Changing a Minibinder for a DUF1883 Domain Protein, Round by Round

The target was a bacterial protein containing a DUF1883 domain, a family label given to domains whose function was not known when they were named. The sequence used here may be one domain of a longer protein.

Target sequence: MKYLHEEFDCAGGETVRVDLNKQANVRLLDDNNYRHFRSGGRYRCGGGLAKTTPVLLTVPNAGRWHVVVDLGGYAGSVRASITLLN

The site lay mostly on target strands, with a few loop residues around them. It was chemically mixed. Arg17, Arg79 and Lys2 brought positive charge, Glu6, Glu14 and Asp19 brought negative charge, and Leu4, Phe8, Ile82 and Leu85 offered nonpolar surface.

The binder was a 74-residue minibinder.

Starting binder sequence: DEEEEDEEMIERIIELLKEYMDSIKAIRFLWLRDGDDDESLIRFFRRLMERMRENNIDFPIFMKEVESEEEEEQ

Predicted starting complex, target first:
Amino acid sequence: MKYLHEEFDCAGGETVRVDLNKQANVRLLDDNNYRHFRSGGRYRCGGGLAKTTPVLLTVPNAGRWHVVVDLGGYAGSVRASITLLN
Amino acid sequence: DEEEEDEEMIERIIELLKEYMDSIKAIRFLWLRDGDDDESLIRFFRRLMERMRENNIDFPIFMKEVESEEEEEQ
């Protein structure tokens, strides 16, 4: 499955802002759940299908956090801006 | 209409930069493309940079391609 991915080292409490030009899934995952996501396993994440932007997600605690933008396995294109805000 | 949707996205990015520049720890621009349509991507970034100049925004912009193409980042 194709997806966009960024990672950040976070203190907890930051806002992840995602702007999109089309609908897409926006997922916020800790390091452990990202490994599960990448391997096709079960995972937990914040977010989901974004029908409107900006998408605002709060980083719940310190650690390495991953932002994924995907089209759920469907064909197509998307442009994303991923911003980490204090 | 993709061109209209791109302009709306650009406006939201400009507003973000104007209102929250001091709060930004990081900003990344990525795209997931379907086939070889480089023209629309080039037009998008040209328009974004034009709007940044119009608003006196001096902020570094870095593009990142789809991860599945396995390019290394520096």
């Amino acid at each position: 499955m194709k997806y966009l991915h960024e990672e950040f080292d976070c203190a907890g409490g930051e806002t992840v802002r995602v702007d999109l030009n089309k609908q897409a899934n926006v997922r916020l995952l800790d390091d452990n759940n990202y490994r599960h996501f990448r391997s096709g396993g079960r995972y937990r994440c914040g977010g989901g299908l974004a029908k409107t932007t900006p998408v605002l997600l709060t980083v719940p605690n310190a650690g390495r956090w991953h932002v994924v933008v995907d089209l759920g396995g469907y064909a197509g294109s998307v442009r994303a801006s991923i911003t980490l805000l204090n | 209409d993709e061109e209209e949707e791109d302009e709306e996205m650009i406006e939201r990015i400009i507003e973000l930069l104007k209102e929250y520049m001091d709060s930004i720890k990081a900003i990344r621009f990525l795209w997931l493309r379907d086939g070889d349509d480089d023209e629309s991507l080039i037009r998008f970034f040209r328009r974004l940079m034009e709007r940044m100049r119009e608003n006196n925004i001096d902020f570094p912009i870095f593009m990142k391609e789809v991860e599945s193409e396995e390019e290394e980042e520096q």

Its first strand, around residues 25 to 32, ran beside the target strand holding Val78 to Leu85 and shared backbone hydrogen bonds with it. Its first helix crossed nearby, with Met9, Arg12 and Leu16 facing the target, and its second helix reached Arg79 through Ser40 and Phe44. All structures and outcomes described here came from a prediction model, not from laboratory measurement. Each round altered the incumbent, the best design so far, and a new design replaced it only if it was predicted to be better.

The first round made one change, Ser40→Asp, in the second helix. Ser40 had hydrogen-bonded to the target's Arg79 through both its backbone and its side chain. The change was predicted to be tolerated, with affinity about level, so the incumbent kept Ser40. Asp40 made only slight contact with Arg79, while the binder's Ser68 newly touched Lys2. The opposite charge of aspartate may have offset the lost hydrogen bonds.

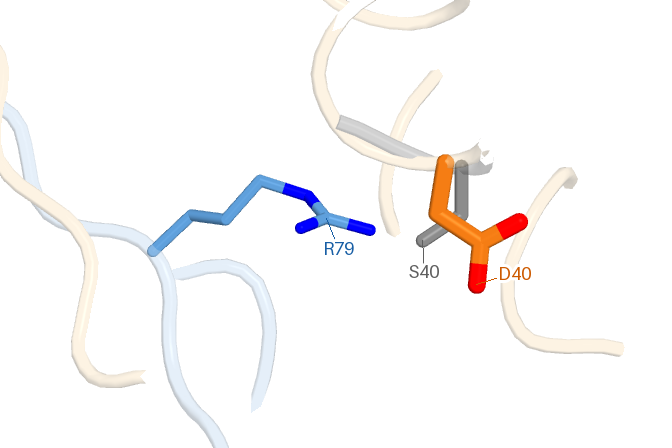
Ser40→Asp, with the target's Arg79; the old side chain is gray, the new one orange and the target's residues blue. Only one of the repeated predictions is pictured each time, with dashes for its possible hydrogen bonds; some don't hold up in repeat predictions, and the text doesn't count them.

The next round paired Arg28→Lys in the first strand with Phe44→His in the second helix. Arg28 had formed a salt bridge with Glu6 and a backbone pairing with Ile82; Phe44 had rested against Arg79. Together the changes were predicted to be severely damaging, and the incumbent stood. The model gave no trustworthy placement, so new contacts could not be read. Lysine keeps the positive charge at 28, so loss of charge there does not explain the result, and the two changes could not be separated.

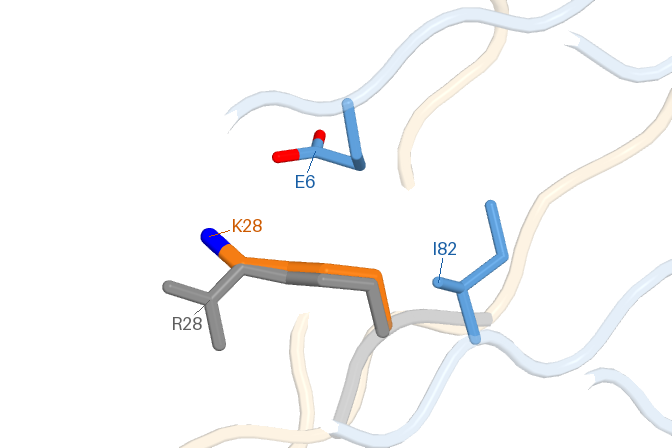
Arg28→Lys, with the target's Glu6 and Ile82.

Another pair followed: Phe29→Met in the first strand, where the phenylalanine had covered Ser81, and Phe44→Ile, again at the residue against Arg79. Predicted affinity fell sharply, and neither change was kept. Once more the binder had no reliable position. Both replacements were nonpolar but lacked an aromatic ring, which may have mattered, though the round could not say at which position.

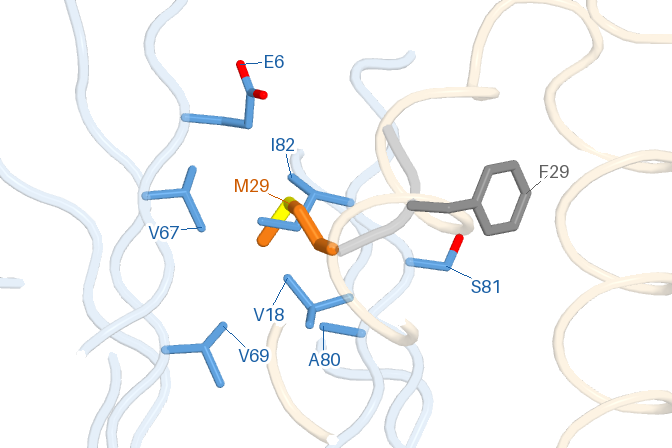
Phe29→Met, laid onto the earlier design's pose, with the target's Glu6, Val18, Val67, Val69, Ala80, Ser81 and Ile82.

Three changes came next: Arg12→His in the first helix, and Arg28→Tyr and Leu30→Lys in the first strand. Arg12 had bridged to Asp19 and hydrogen-bonded around Arg17, Leu20 and Thr53. Arg28 had held Glu6, and Leu30 had lain against Leu4, Glu6 and Ile82. The set was predicted to be severely damaging, so the incumbent was unchanged. No dependable pose emerged. One plausible cause was a charged lysine replacing a leucine beside nonpolar Leu4 and Ile82, but any of the three could have contributed.

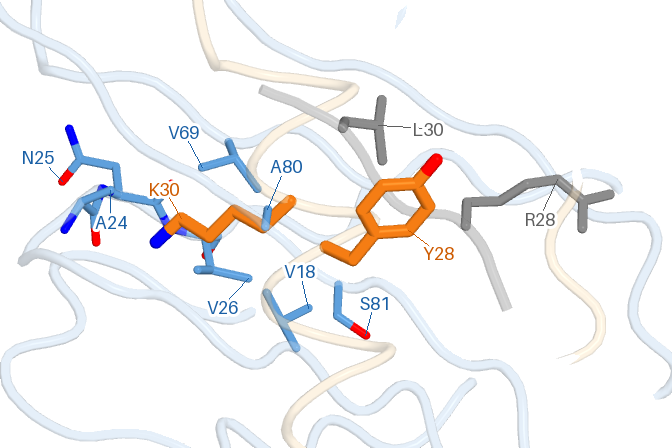
Leu30→Lys and Arg28→Tyr, laid onto the earlier design's pose, with the target's Val18, Ala24, Asn25, Val26, Val69, Ala80 and Ser81.

The following round changed only Trp31→Thr, in the first strand, where the tryptophan had lain against Arg79. It was predicted to be advantageous, and Thr31 entered the incumbent. The threonine hydrogen-bonded to Arg79, while the binder's Asp6 lost some of its contact with that arginine. A small polar side chain probably suited the charged arginine better than a large, mostly nonpolar one.

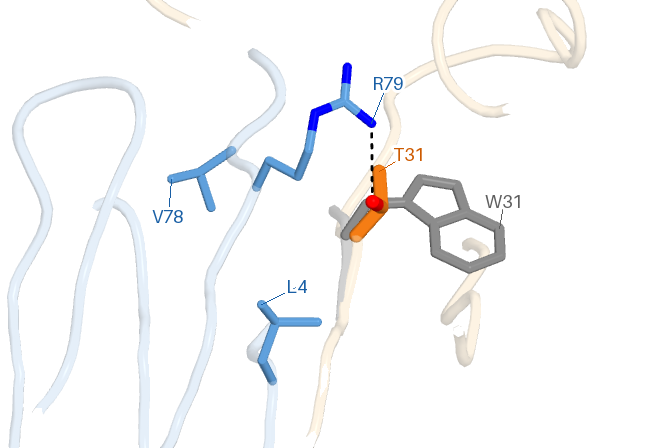
Trp31→Thr, with the target's Leu4, Val78 and Arg79.

With Thr31 in place, three helix changes were tried together: Arg12→Lys, Leu16→Glu and Phe44→Glu. By then Arg12 was hydrogen-bonding to Arg17 through its backbone, Leu16 covered Arg17, Thr83 and Leu85, and Phe44 still sat against Arg79. Predicted affinity fell steeply, and the incumbent was retained. The model could not place this binder with confidence. Glutamate at 16 would have put a charge where leucine had met Leu85, a likely but unproven part of the damage.

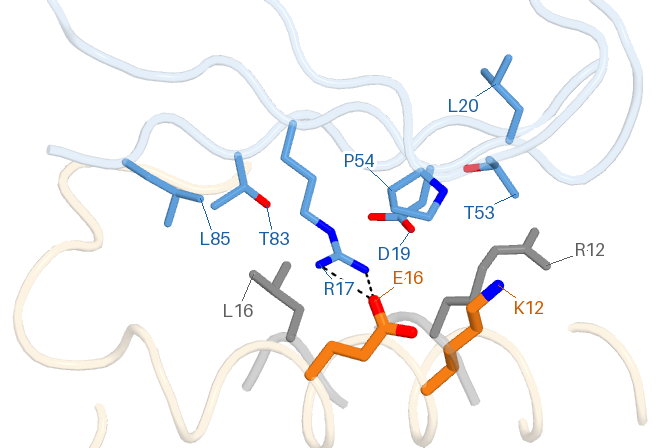
Leu16→Glu and Arg12→Lys, with the target's Arg17, Asp19, Leu20, Thr53, Pro54, Thr83 and Leu85.

The next set was Leu32→Met in the first strand, Val66→Glu in the second strand and Ser68→Gly in a loop. Leu32 had covered Lys2, Leu4, Leu71 and Val78 while pairing with Val78 through the backbone. Val66 had touched Leu4, and Ser68 had grazed Lys2. The combination was predicted to be tolerated, with no real shift, so none of it was carried forward. Met32 kept the old contacts and added Tyr3, Glu66 nearly lost Leu4, and Gly68 only brushed Met1 and Tyr3. Methionine, also nonpolar, could plausibly do leucine's job.

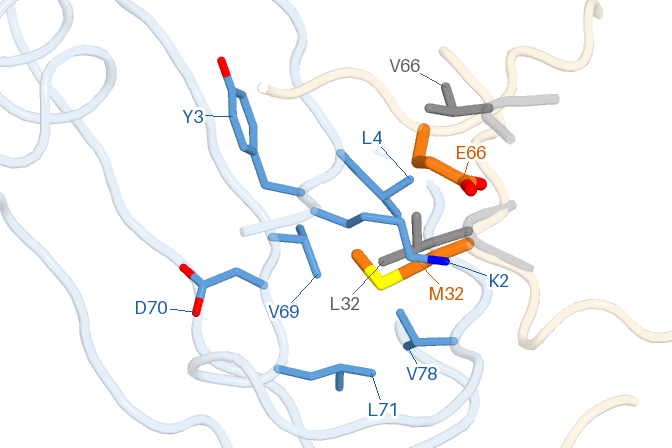
Leu32→Met and Val66→Glu, with the target's Lys2, Tyr3, Leu4, Val69, Asp70, Leu71 and Val78.

Then came Glu2→Leu near the start of the chain, Arg28→Gln and Phe44→Leu. Glu2 had made a salt bridge with Arg79, Arg28 had bridged to Glu6 and touched Phe8, and Phe44 had covered Arg79. The trio was predicted to be severely damaging, and the incumbent stayed. Leu2 had no lasting target contact. Gln28 still touched Glu6 and paired with Ile82 but lost the salt bridge and Phe8; Leu44 still met Arg79. Two salt bridges had gone with the charged side chains, a reasonable partial explanation, though no single change could be blamed.

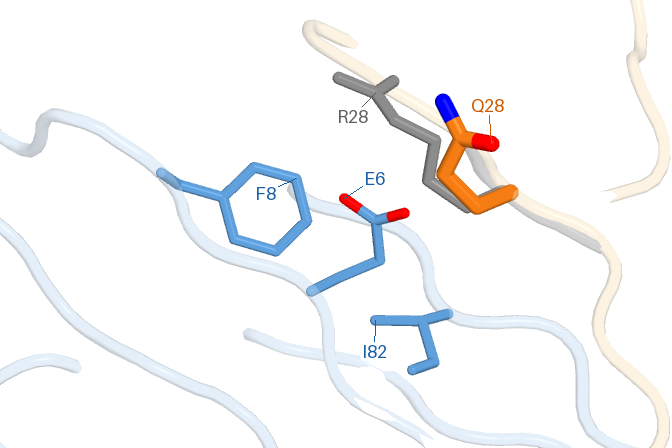
Arg28→Gln, with the target's Glu6, Phe8 and Ile82.

The next round joined Glu2→Asn with Ala26→Lys. Glu2 still bridged to Arg79; Ala26, in the first strand, touched Phe8 and paired with Leu84 through the backbone. The pair was predicted to be advantageous, and both changes joined the incumbent. Asn2 made no stable contact. Lys26 kept the alanine's contacts, formed a salt bridge with Glu6 and hydrogen-bonded to the backbone of Glu7, while binder residues Arg28 and Lys64 gave up their own bridges to Glu6. Lysine's charge suited Glu6, which may explain the gain, but the pair was not tested separately.

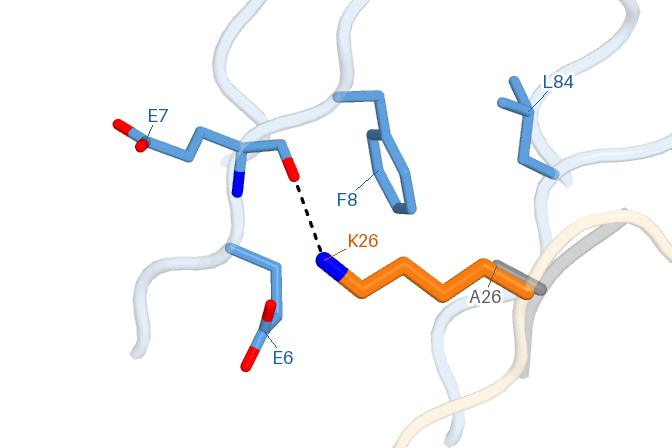
Ala26→Lys, with the target's Glu6, Glu7, Phe8 and Leu84.

Three more changes followed: Phe29→Val and Leu32→Met in the first strand, and Phe45→Gln in the second helix. Phe29 had covered Ser81, Leu32 had its contacts around Leu4 and Val78, and Phe45 had no steady target contact. Predicted affinity rose, and all three were adopted. Val29 touched both Arg79 and Ser81, Met32 again added Tyr3, and Gln45 stayed clear of the target. Elsewhere Arg12 gained Asp19, while Met9 lost Leu20 and Leu30 lost Glu6 and Ile82. With contacts both gained and lost, the source of the improvement remained open.

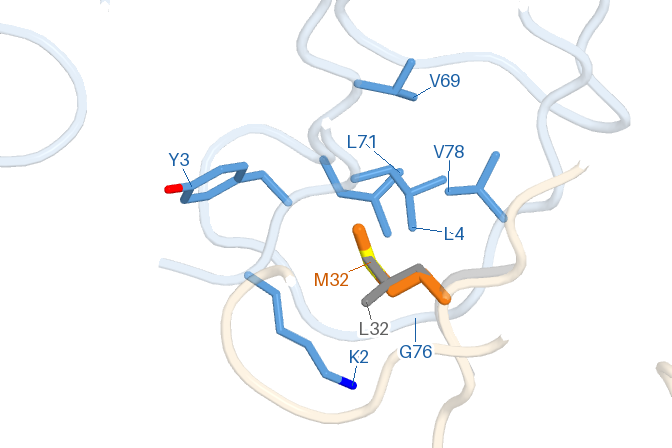
Leu32→Met, with the target's Lys2, Tyr3, Leu4, Val69, Leu71, Gly76 and Val78.

Attention moved to the tail, where Glu71→Tyr and Glu72→Gln were made together. Neither glutamate had a steady target contact. The pair was predicted to be tolerated, leaving affinity about where it was, so the glutamates remained. Tyr71 now lay against Lys2, and Gln72 just reached Met1. This extra contact at the edge seemingly added little.

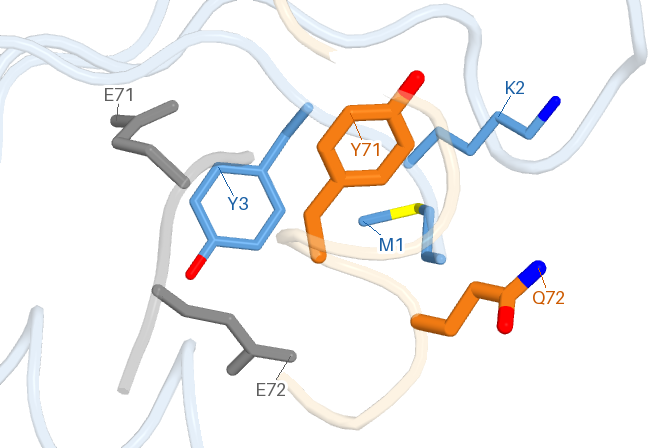
Glu72→Gln and Glu71→Tyr, with the old binder laid onto the new pose and the target's Met1, Lys2 and Tyr3.

Beside them, Glu70→Gln was tested alone, again at a loop residue without a steady contact. It was predicted to be neutral, and the incumbent kept Glu70. Yet Gln70 paired with Met1 through the backbone, its side chain hydrogen-bonded to the backbones of Met1 and Phe37, and it touched Tyr3. Ser68 also gained Tyr3, while Arg33 lost its hydrogen bond to Lys2. The contacts do not explain why so much new touching brought no predicted gain.

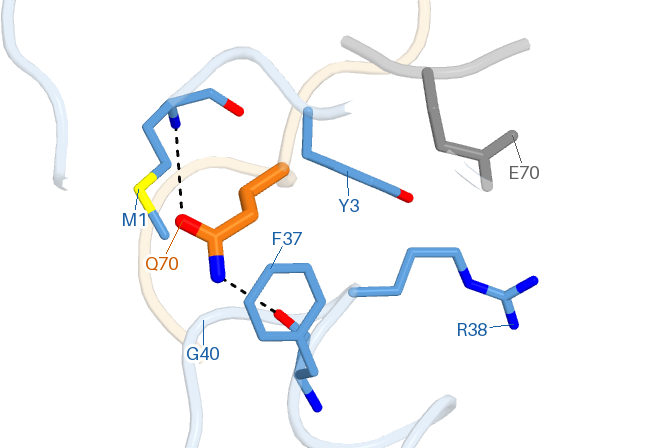
Glu70→Gln, with the old binder laid onto the new pose and the target's Met1, Tyr3, Phe37, Arg38 and Gly40.

Ile27→Val in the first strand was then combined with Glu67→Asp in the loop near the tail. Ile27 had covered Thr83, and Glu67 had only grazed Lys2. The pair was predicted to be damaging, and neither was kept. Val27 still touched Thr83, but Asp67 lost Lys2, and elsewhere Lys26 lost its salt bridge with Glu6 and Leu16 its contact with Leu85. Valine's smaller nonpolar surface may have filled the space less well, though Glu67→Asp could have contributed.

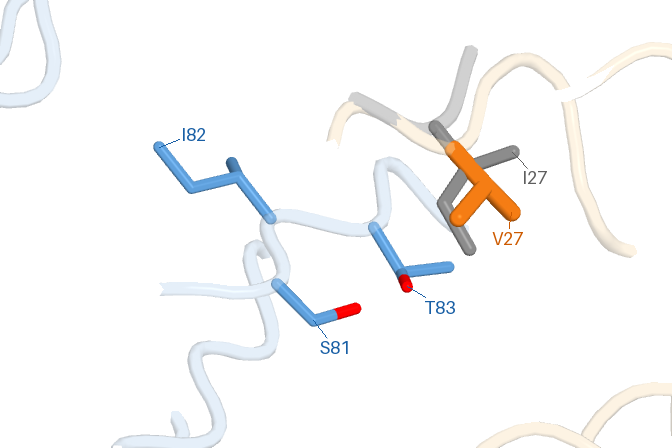
Ile27→Val, with the target's Ser81, Ile82 and Thr83.

A single change, Lys25→Leu, came next in the first strand. Lys25 had paired with Leu84 through the backbone and rested on Leu84 and Asn86. The change was predicted to be tolerated, with no clear movement in affinity, and Lys25 stayed. Leu25 made the same contacts. The charge was apparently not essential here, since a nonpolar chain served equally well.

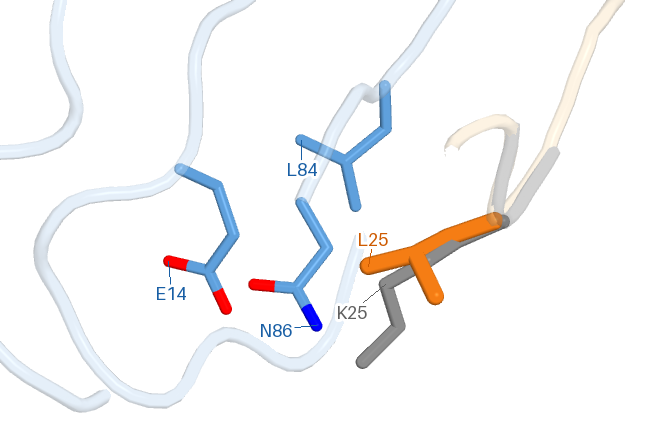
Lys25→Leu, with the target's Glu14, Leu84 and Asn86.

The round after that isolated position 44 with Phe44→Asn. Phe44, in the second helix, had been covering Arg79. The change alone was predicted to be severely damaging, so phenylalanine was retained. Asn44 still touched Arg79, but Met9 lost Asp19 and the binder's Asp34 lost Ser77. A small polar side chain probably could not replace the broad nonpolar ring.

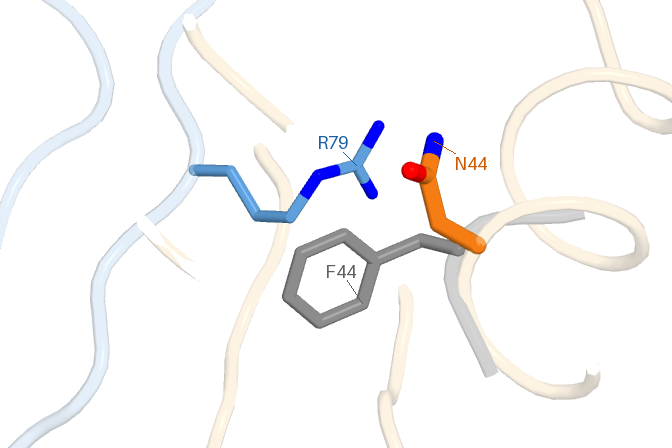
Phe44→Asn, with the target's Arg79.

Position 31 returned in Thr31→Ile, paired with Glu67→Tyr. Thr31 had hydrogen-bonded to Arg79 and lain against it; Glu67 had grazed Lys2. Together they were predicted to be damaging, and the incumbent held. Ile31 still touched Arg79 but without the hydrogen bond, Tyr67 only grazed Lys2, and Asp6 lost its hydrogen bond to Asn21. Losing the polar group beside Arg79 was a likely factor, with Tyr67 not ruled out.

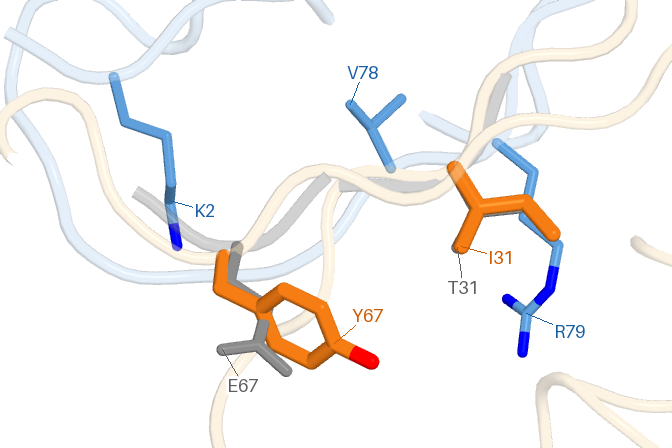
Thr31→Ile and Glu67→Tyr, with the target's Lys2, Val78 and Arg79.

Met9→Ala in the first helix was joined by Glu72→Asn in the tail. Met9 had covered Asp19, Arg79, Ala80 and Ser81, whereas Glu72 had no steady contact. The pair was predicted to be severely damaging, and both original residues stayed. Ala9 had no lasting target contact, although Asn72 paired with Met1 through the backbone. Alanine was probably too small to fill methionine's place, but the round did not isolate it.

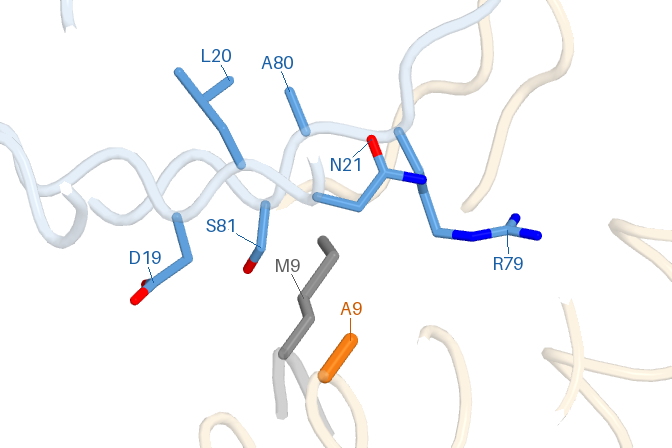
Met9→Ala, with the target's Asp19, Leu20, Asn21, Arg79, Ala80 and Ser81.

Asn2→Leu and Glu70→Val were tried next. Asn2 had brushed Asn21, Lys22 and Ser77, and Glu70 had no steady contact. The pair was predicted to be tolerated, with affinity essentially unchanged, so neither was adopted. Leu2 held no stable contact, while Val70 paired with Met1 and touched Tyr3 and Phe37. As with Gln70, the added contacts brought no predicted benefit, and the structure does not show why.

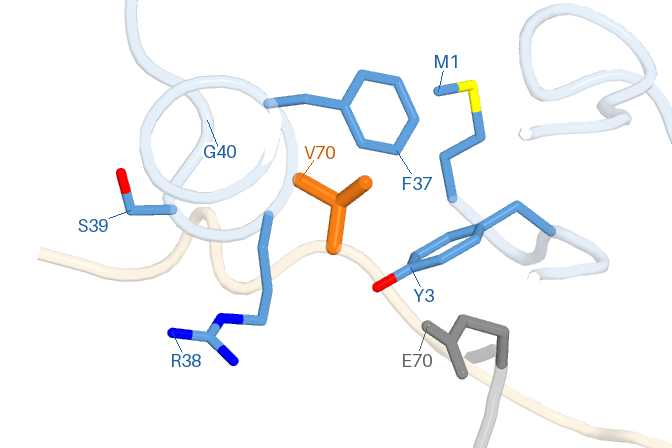
Glu70→Val, with the old binder laid onto the new pose and the target's Met1, Tyr3, Phe37, Arg38, Ser39 and Gly40.

The best design overall was therefore the one carrying Glu2→Asn, Ala26→Lys, Phe29→Val, Trp31→Thr, Leu32→Met and Phe45→Gln. Its predicted affinity was far above the starting binder's, and the model was confident in its interface.

Best binder sequence: DNEEEDEEMIERIIELLKEYMDSIKKIRVLTMRDGDDDESLIRFQRRLMERMRENNIDFPIFMKEVESEEEEEQ

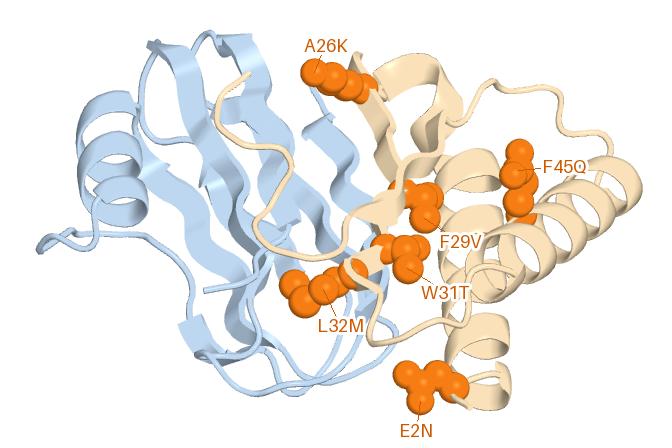
The whole final complex, with the target pale blue, the binder pale orange and the side chains that differ from the start shown as orange spheres.

For this target, the predictions favor a binder strand paired through its backbone with the strand from Val78 to Leu84, and side chains matched to what lies beside each position. Position 31 favors a small polar residue against Arg79: threonine beat tryptophan on its own, and isoleucine appeared only in a damaging pair. Position 26 seems to favor lysine near Glu6, though it arrived with another change. Position 32 accepts leucine or methionine, both nonpolar, and position 25 accepts lysine or leucine.

Phe44 is the clearest residue to keep. Asparagine alone was predicted to be severely damaging, and histidine, isoleucine, leucine and glutamate all appeared in failing sets. The predictions also favor keeping Met9, Arg12, Leu16, Ile27, Arg28 and Leu30, with less certainty, because their replacements were always tested alongside other changes. Among these, shrinking methionine at 9 or placing charge at 16 or 30 looks especially risky.

Positions 2, 40 and 70 to 72 appear more forgiving, apart from Glu72→Asn, which was tested only beside Met9→Ala. New contacts from the tail to Met1, Lys2 or Tyr3 brought no predicted gain, so touching more of the target is not by itself a reason to expect tighter binding.